Tuning a nanobody against an Erwinia DUF3251 protein

The target is a DUF3251 domain-containing protein from Erwinia.

Target sequence: MLKSQIGDMRLSLSHIESEANGTRAILHFRAAGENTLPAFTARIEWGEMDPTTGKPLQADSQSQAISVADSLLPRSEVTVPLRLSNIAPEQLGYLRVHDVVPQTASPPAATP

Starting nanobody (VHH), numbered sequentially along the chain: QVQLQESGGGLVQAGGSLRLSCVASGRISGILRAVWFRQAPGKERKFVAAIKGSRTYYAESVKGRFTISRDNAKNTVHLQMNSLKPEDTAVYYCHSQIGYVEPGYWGKGTQVTVSS

Structure prediction before any mutation:
């Protein structure tokens, strides 16, 4: 369960496949409640998990921004195709989503 | 909601064997990674054994005596403990990761006591 300012969502990752410089996958978002969630941006963080501690290998974590342009209706899903650089599918230990921000507001002016 | 339940602990004489089980229940399609930890009174929780995919990992102190295995059909992880020693006395905890985007889950622990 992902808790965010736009509402709670259930996440899953599917179609995890090797590619030349990393891993392709599909990230699924499903609304957890009865409300429609607006379009949003977020950041994902991914990396290896230390098999002996259950903690992320901190030195190897990477992040990227993602955008979900469609509203998320109750009992439906939206998907985001991902390209995760510099990690093989068998190395992938975790993927976390954070910094969820609705897209319906005007974006802040770019800072110089 | 995922729940983990350990079982198989108890009192055993040195040189004996025990088999621990960790059963995952709830909305799961399998166990991605599982780890056994142990904690003796007044000490830090320490790694014992881990399984991810077909690979297994062991603390040096248990290598050759303990075997971790997984039964994906039953969402269960086992720890076979042979040639037990008094220093193996601890509460044994299961930690399982069910999916890439979920945090791992902890069991409540099972006591193993090895008498000399």
């Amino acid at each position: 369960m992902l808790k965010s300012q736009i509402g709670d969502m259930r996440l899953s990752l599917s179609h995890i496949e090797s590619e030349a410089n990393g891993t392709r996958a599909i990230l699924h978002f499903r609304a957890a409640g009865e409300n429609t969630l607006p379009a949003f941006t977020a950041r994902i963080e991914w990396g290896e998990m230390d098999p002996t501690t259950g903690k992320p290998l901190q030195a190897d974590s990477q992040s990227q921004a993602i955008s979900v342009a469609d509203s998320l209706l109750p009992r439906s899903e939206v998907t985001v195709p991902l390209r995760l650089s510099n990690i093989a599918p068998e190395q992938l230990g975790y993927l976390r989503v954070h910094d969820v921000v609705p897209q319906t507001a005007s974006p802040p002016a770019a800072t110089p | 909601q995922v729940q983990l339940q350990e079982s198989g602990g108890g009192l055993v004489q040195a040189g004996g064997s025990l088999r621990l089980s960790c059963v995952a229940s709830g909305r799961i399609s399998g166990i991605l990674r599982a780890v056994w930890f142990r904690q003796a009174p007044g000490k830090e929780r320490k790694f014992v054994a881990a399984i991810k995919g077909s690979r297994t990992y062991y603390a040096e102190s248990v290598k050759g005596r303990f075997t971790i295995s997984r039964d994906n059909a039953k969402n269960t992880v086992h720890l076979q403990m042979n040639s037990l020693k008094p220093e193996d006395t601890a509460v044994y905890y299961c930690h399982s990761q069910i999916g890439y985007v979920e945090p791992g889950y902890w069991g409540k622990g099972t006591q193993v006591t090895v008498s000399s």

All structures and binding outcomes here are computed predictions, not laboratory measurements.

1. What happens with V35L/Q97S, when the binder's V35 in CDR1 only grazes target P51 and its Q97 in CDR3 hydrogen-bonds to the backbone of target G93? The candidate ranks lower than the starting nanobody, which remains the working design. No reliable bound structure emerges. Serine may be too short to reach the backbone as glutamine does, though the larger leucine could also be responsible.

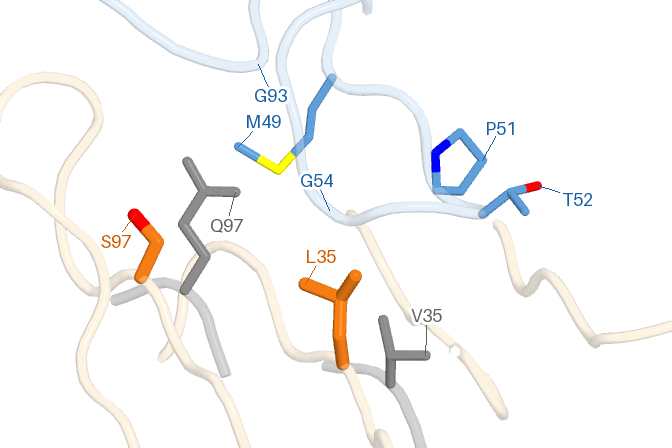
Q97S and V35L near target M49, P51, T52, G54 and G93, with old side chains in gray, new ones in orange and target residues in blue. In every panel, a dashed line is a polar contact in that particular model; only those that persist from model to model count as bonds in the text.

2. How does R55S/Y100N fare? The binder's R55 in CDR2 brushes target E90, while Y100 in CDR3 nestles against target L13, I16, L92 and G93 and shares a backbone hydrogen bond with L95. The pair is predicted to impair binding severely, and the complex cannot be modelled with confidence. A small, polar asparagine is probably a poor substitute for a ring on this hydrophobic patch, but its effect is not separated from that of R55S.

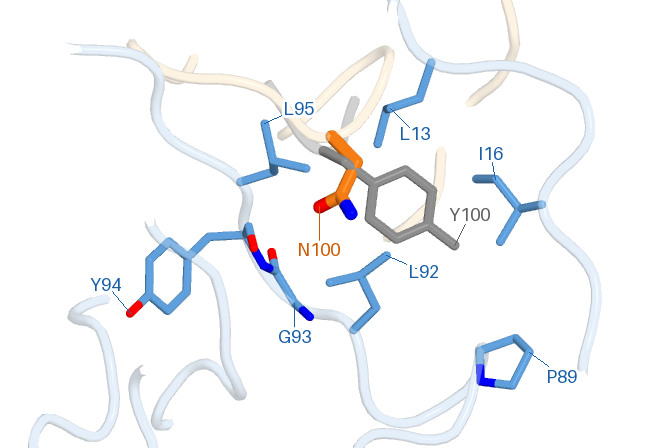
Y100N beside target L13, I16, L92, G93 and L95.

3. What comes of K52L/Q97P, which replaces the binder side chains that hydrogen-bond to the target backbone at E90 and G93, respectively? This candidate scores far below the working design, and its placement on the target is uncertain. Neither new side chain can form a hydrogen bond, and proline may also distort CDR3, so either change could contribute.

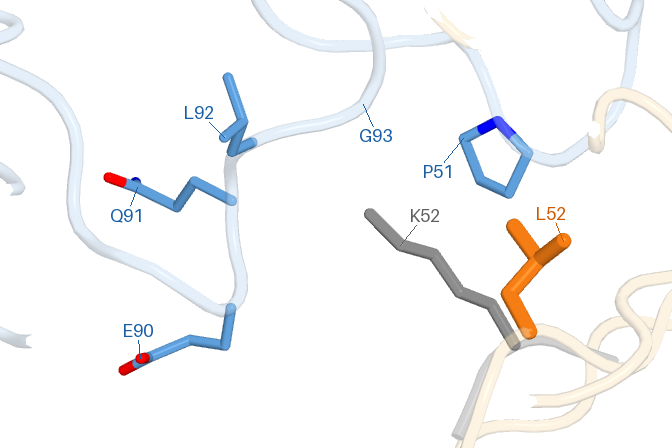
K52L, with the variant laid onto the earlier design's pose, near target P51, E90, Q91, L92 and G93.

4. Does V101L/G104P in CDR3 help or hurt? The binder's V101 rests against target L11 and L95, while G104 has no lasting contact. The pair is predicted to improve binding and becomes the working design. L101 keeps the valine's partners and also reaches target S12, L13 and L27, whereas P104 makes no steady contact in this model. Leucine plausibly covers more of these largely hydrophobic strands, and proline may stiffen the loop, but the credit cannot be divided.

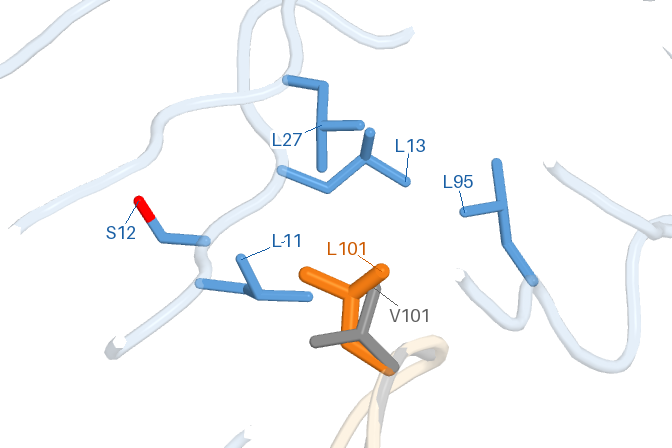
V101L among target L11, S12, L13, L27 and L95.

5. What does R33Q/Y57E do at the target loop where the binder's R33 in CDR1 lies against M49 and its Y57 in CDR2 against P51? It ranks worse than the working design. Q33 only skims target M49 and P51, and E57 hardly meets P51. Elsewhere, binder V35 settles against P51 and K52 hydrogen-bonds to the backbone of target Q91. Those gains apparently fail to offset the looser fit of the new polar side chains on a nonpolar surface.

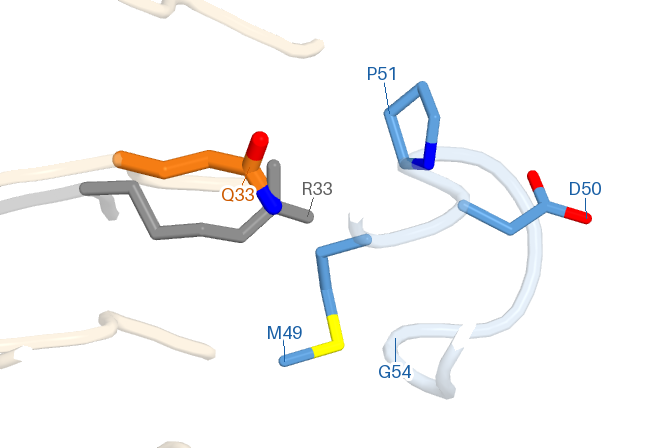
R33Q next to target M49, D50, P51 and G54.

6. And if the changes are R33Q/Y100F? Binder R33 leans on target M49, and Y100 occupies the target patch formed by L13, I16, L92 and G93. The combination is expected to hurt binding badly, and it yields no dependable structure of the complex. Phenylalanine lacks only the tyrosine hydroxyl, but disturbing both contact areas at once may be more than this interface tolerates.

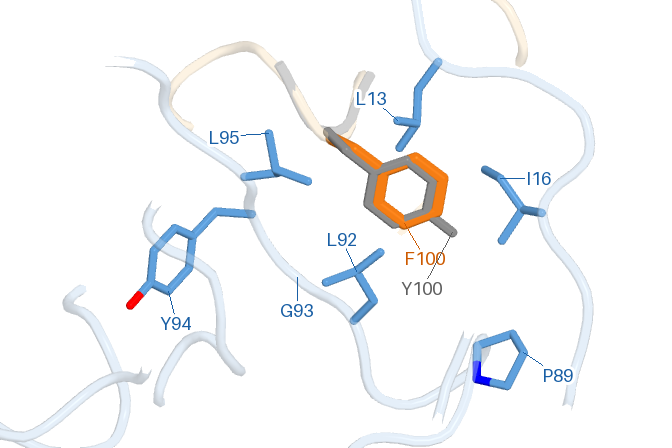
Y100F with target L13, I16, L92, G93, Y94 and L95.

7. Where does L32F/R33K land, given that binder L32 lightly touches target G93 and R33 sits against target M49? It ranks far lower than the working design. With no trustworthy bound arrangement, there are no contacts to explain why. Keeping a positive charge at position 33 is evidently not enough in this pairing, and the bulky phenylalanine might also reshape CDR1.

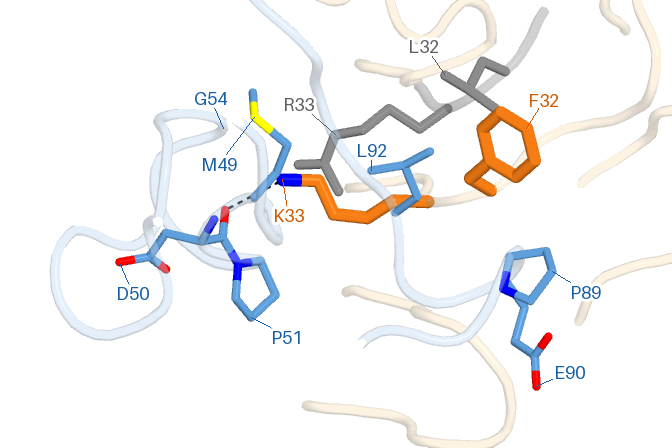
R33K and L32F near target M49, P51, E90 and L92.

8. What follows from R33P/S54R, which alters the binder's contact with target M49 along with a CDR2 serine that has no steady partner? Predicted binding is greatly impaired, and the nanobody finds no convincing position on the target. Proline restricts the backbone and removes its amide hydrogen, which could unsettle CDR1, although the added arginine cannot be ruled out as a cause.

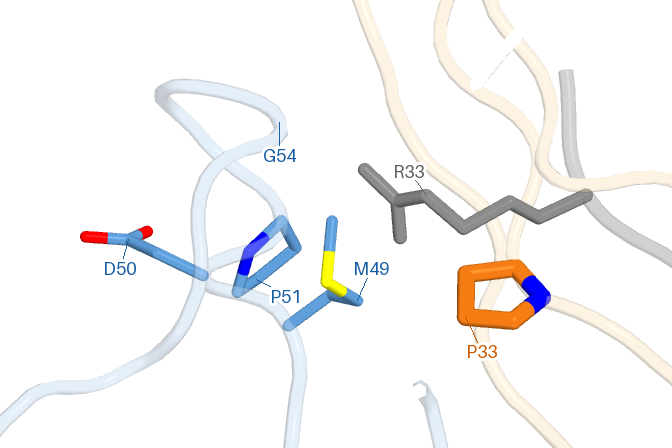
R33P alongside target M49, D50, P51 and G54.

9. How about L32N/Y57F, where binder L32 just reaches target G93 and the Y57 ring lies against target P51? The candidate scores far below the working design, with its binding geometry unresolved. Leucine may support the shape of CDR1, or the tyrosine hydroxyl may matter more than its contacts suggest. The result does not distinguish these possibilities.

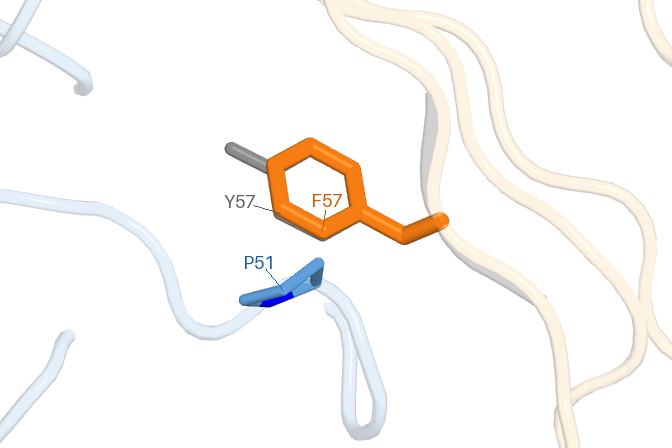
Y57F beside target P51, with the variant laid onto the earlier design's pose.

10. What does R33L do alone, replacing the binder arginine that rests on target M49? It ranks higher and joins V101L/G104P in the working design. L33 contacts both M49 and P51 of the target, and binder A50 now meets P51 too, although K52 loses its hydrogen bond to the backbone of target E90. A branched, nonpolar side chain probably suits methionine and proline better than a charged one does. The earlier glutamine, lysine and proline variants fit that reading, though each came with a second change.

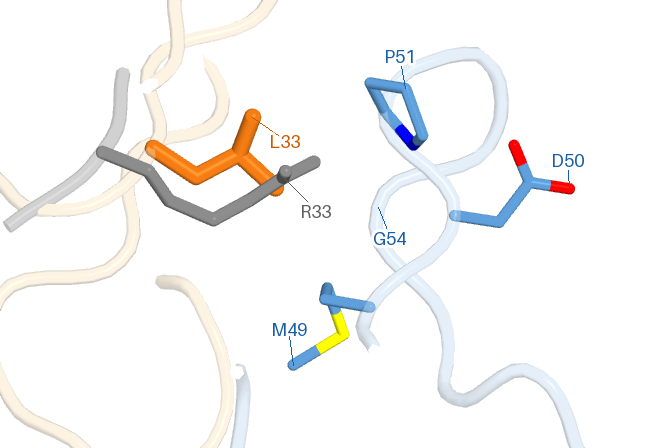
R33L next to target M49, D50, P51 and G54.

11. What is the effect of Y100K/P103T, with binder Y100 seated among target L13, I16, L92 and G93, and P103 grazing target R96? The candidate ranks far worse than the updated working design. K100 retains I16, L92 and the backbone bond to L95 and adds a hydrogen bond to the L92 backbone, but loses L13 and G93. T103 stays in faint contact with R96, and binder K52 gains a salt bridge to target E48. The new polar contacts seem a poor exchange for the ring, though losing P103 may also cost something.

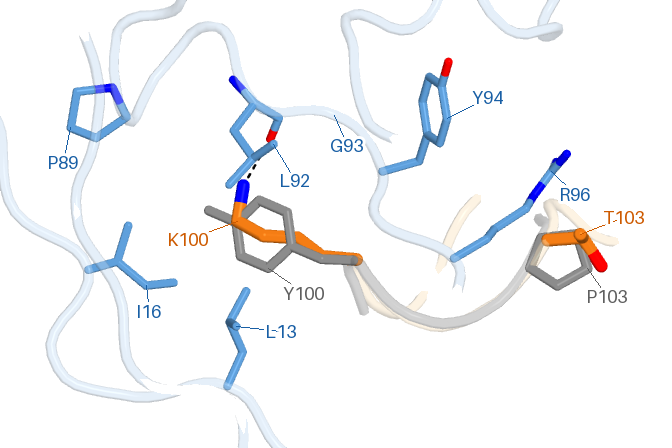
Y100K and P103T with target L13, I16, L92, G93 and R96.

12. How does the binder respond to Y57K/Y100M, which replaces the tyrosines on target P51 and on the target patch around L13 and I16? These changes are expected to hurt binding greatly. K57 shifts to target T52. M100 keeps target I16, L92, G93 and the L95 backbone bond, and its backbone gains a hydrogen bond to R96, but contact with L13 disappears. Flexible chains may cover P51 and L13 less well than rings do.

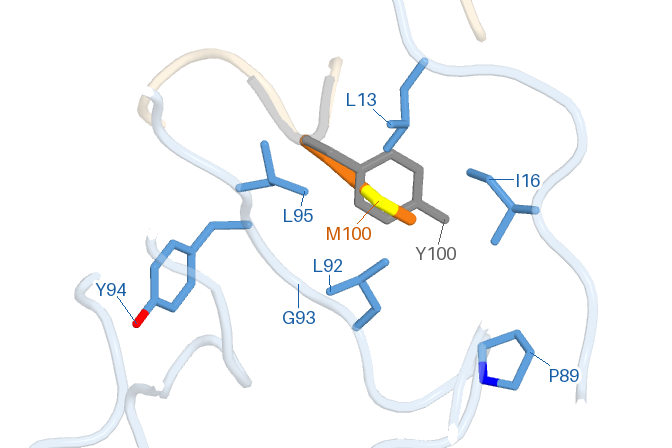
Y100M among target L13, I16, L92, G93 and L95.

13. Does I98V matter, at a binder CDR3 position with no persistent target contact? It scores about level with the working design, so I98 stays. Valine likewise has no steady partner, which suggests that the interface is indifferent to this small trim.

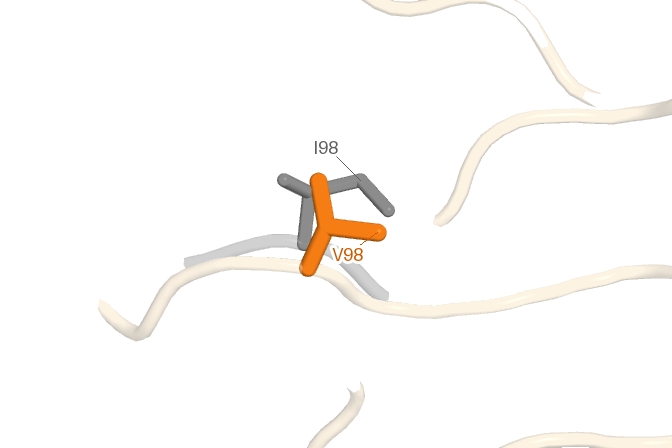
I98V, with no target residue close enough to be drawn.

14. What happens with Y57F/P104T, when binder Y57 lies on target P51 and P104, in the current working design, rests against target M49? The pair is predicted to impair binding sharply. F57 still contacts P51, while T104 only brushes target M49 and G54. Losing proline's contact and rigidity is a plausible cause, but Y57F also appears in candidate 9, so the missing hydroxyl remains a suspect.

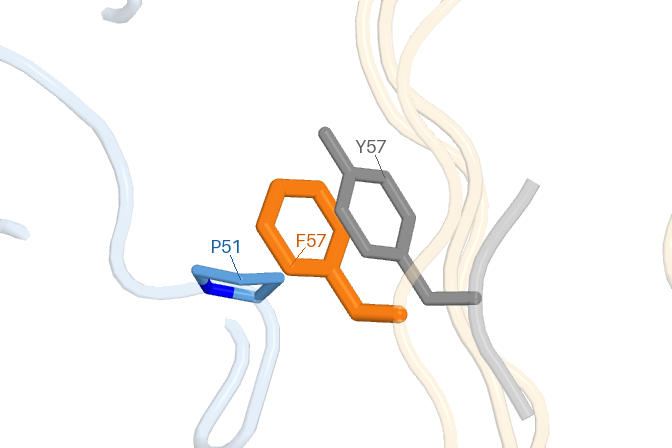
Y57F next to target P51.

15. How do the close substitutions Y100F/L101I compare? Binder Y100 covers target L13, I16, L92 and G93, while L101 meets target L11, S12 and L95. The candidate scores below the working design. F100 preserves the tyrosine's contacts and adds target Y94, whereas I101 keeps L11 and L95 but loses S12. Isoleucine branches near the backbone, like the original valine, and may fit less well than leucine. The loss of the tyrosine hydroxyl could contribute too.

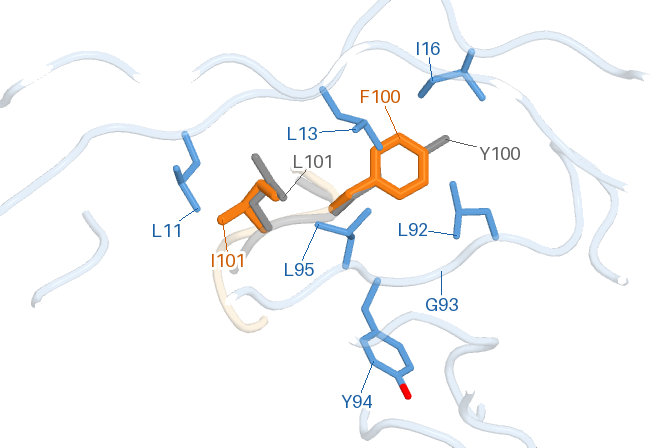
Y100F and L101I with target L11, L13, I16, L92, Y94 and L95.

16. What does V35W/Y100M bring, enlarging a binder valine that skims target P51 while replacing the ring beside target L13 and I16? It ranks lower than the working design. W35 hydrogen-bonds to the P51 backbone and presses against target G54, but binder L33 loses P51. M100 again gives up target L13, while gaining Y94 and a backbone hydrogen bond to R96. Tryptophan may crowd L33, and methionine seems to leave part of the hydrophobic patch uncovered.

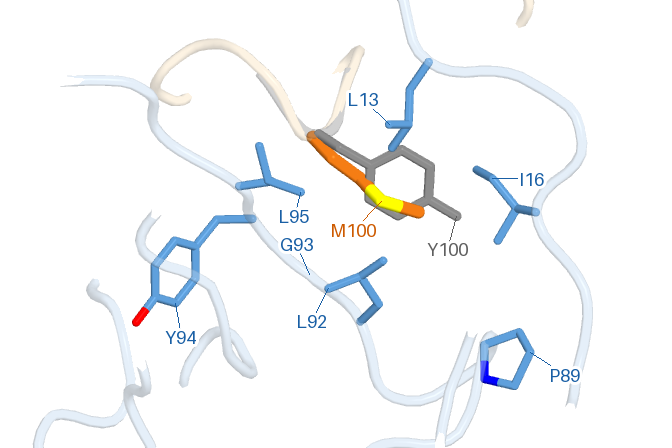
Y100M near target L13, I16, L92, G93, Y94 and L95.

17. What does Y100P do by itself, where the binder tyrosine touches target L13, I16, L92 and G93 and pairs with the L95 backbone? It scores far below the working design. P100 contacts target L13, L92 and Y94 and retains the backbone bond, but loses I16 and G93. Elsewhere, binder K52 forms a salt bridge with target E48, and Q97 meets target M49. This single change shows that position 100 matters, probably because proline is too compact to span the patch.

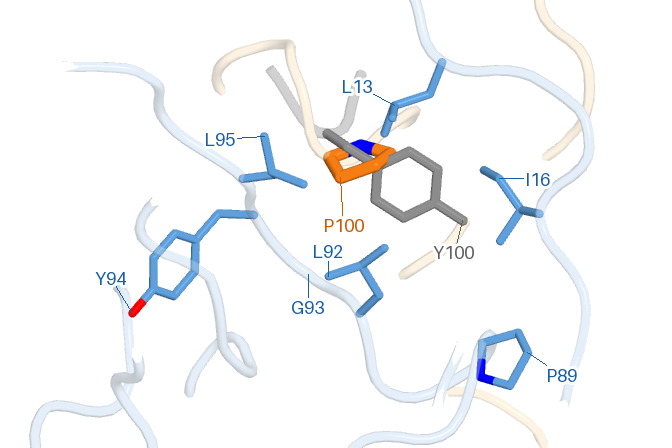
Y100P beside target L13, I16, L92, G93, Y94 and L95.

18. What comes of I28V/G99D, at binder positions in CDR1 and CDR3 that have no steady contact with the target? The pair is predicted to improve binding and enters the working design. Neither new residue gains a lasting partner, so direct contacts do not explain the result. However, binder K52 now hydrogen-bonds to the backbone of target E90 and L92, and P104 lies against target G54. One or both changes may act indirectly by adjusting how the loops sit.

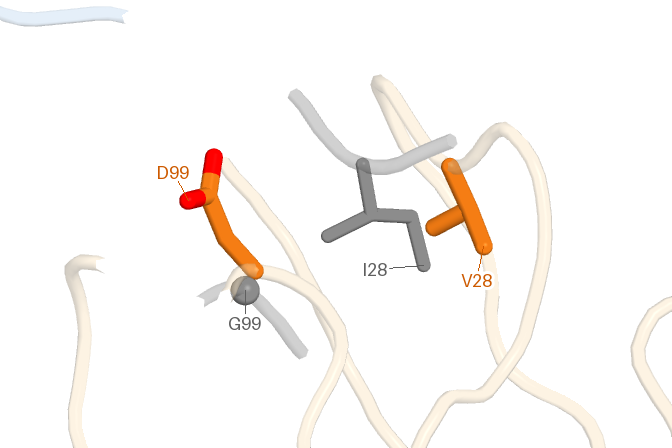
I28V and G99D, with no target residue near enough to be drawn.

The best design overall is candidate 18, which carries I28V/R33L/G99D/V101L/G104P. It ranks far higher than the starting nanobody, and its interface is predicted with confidence.

Final sequence: QVQLQESGGGLVQAGGSLRLSCVASGRVSGILLAVWFRQAPGKERKFVAAIKGSRTYYAESVKGRFTISRDNAKNTVHLQMNSLKPEDTAVYYCHSQIDYLEPPYWGKGTQVTVSS

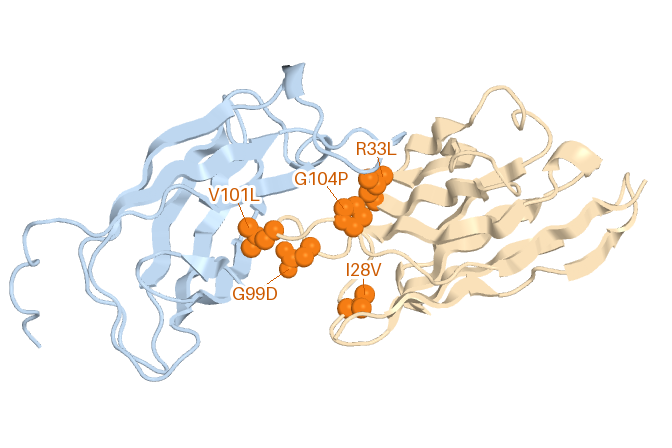
The whole final complex, with the target in pale blue, the binder in pale orange and the side chains that differ from the start as orange spheres.

What does this target want from a binder? The predictions favor covering two largely nonpolar areas. On the target's strands, CDR3 supplies tyrosine at 100 to span L13, I16, L92 and G93 while pairing with the L95 backbone, and leucine at 101 to reach L11, S12, L27 and L95. On the target loop from M49 to G54, the favored binder residues are L33 against M49 and P51, A50 and Y57 against P51, and P104 against G54. The framework rings F37 and F47 rest on target T53 and T52, though neither is varied here.

The predictions also favor keeping long polar side chains at binder K52 and Q97, which hydrogen-bond to the target backbone at E90, L92 and G93. The binder's V28 and D99 are supported only as a pair, as are L101 and P104.

The main thing to avoid is replacing binder Y100 or Y57: every candidate that does so ranks lower, even with phenylalanine, although nearly all carry a second change. The same caveat applies to the poor showing of polar residues or proline at 33, substitutions at 32 and larger side chains at 35. In these predictions, an extra hydrogen bond or salt bridge does not make up for a looser fit on the nonpolar surfaces.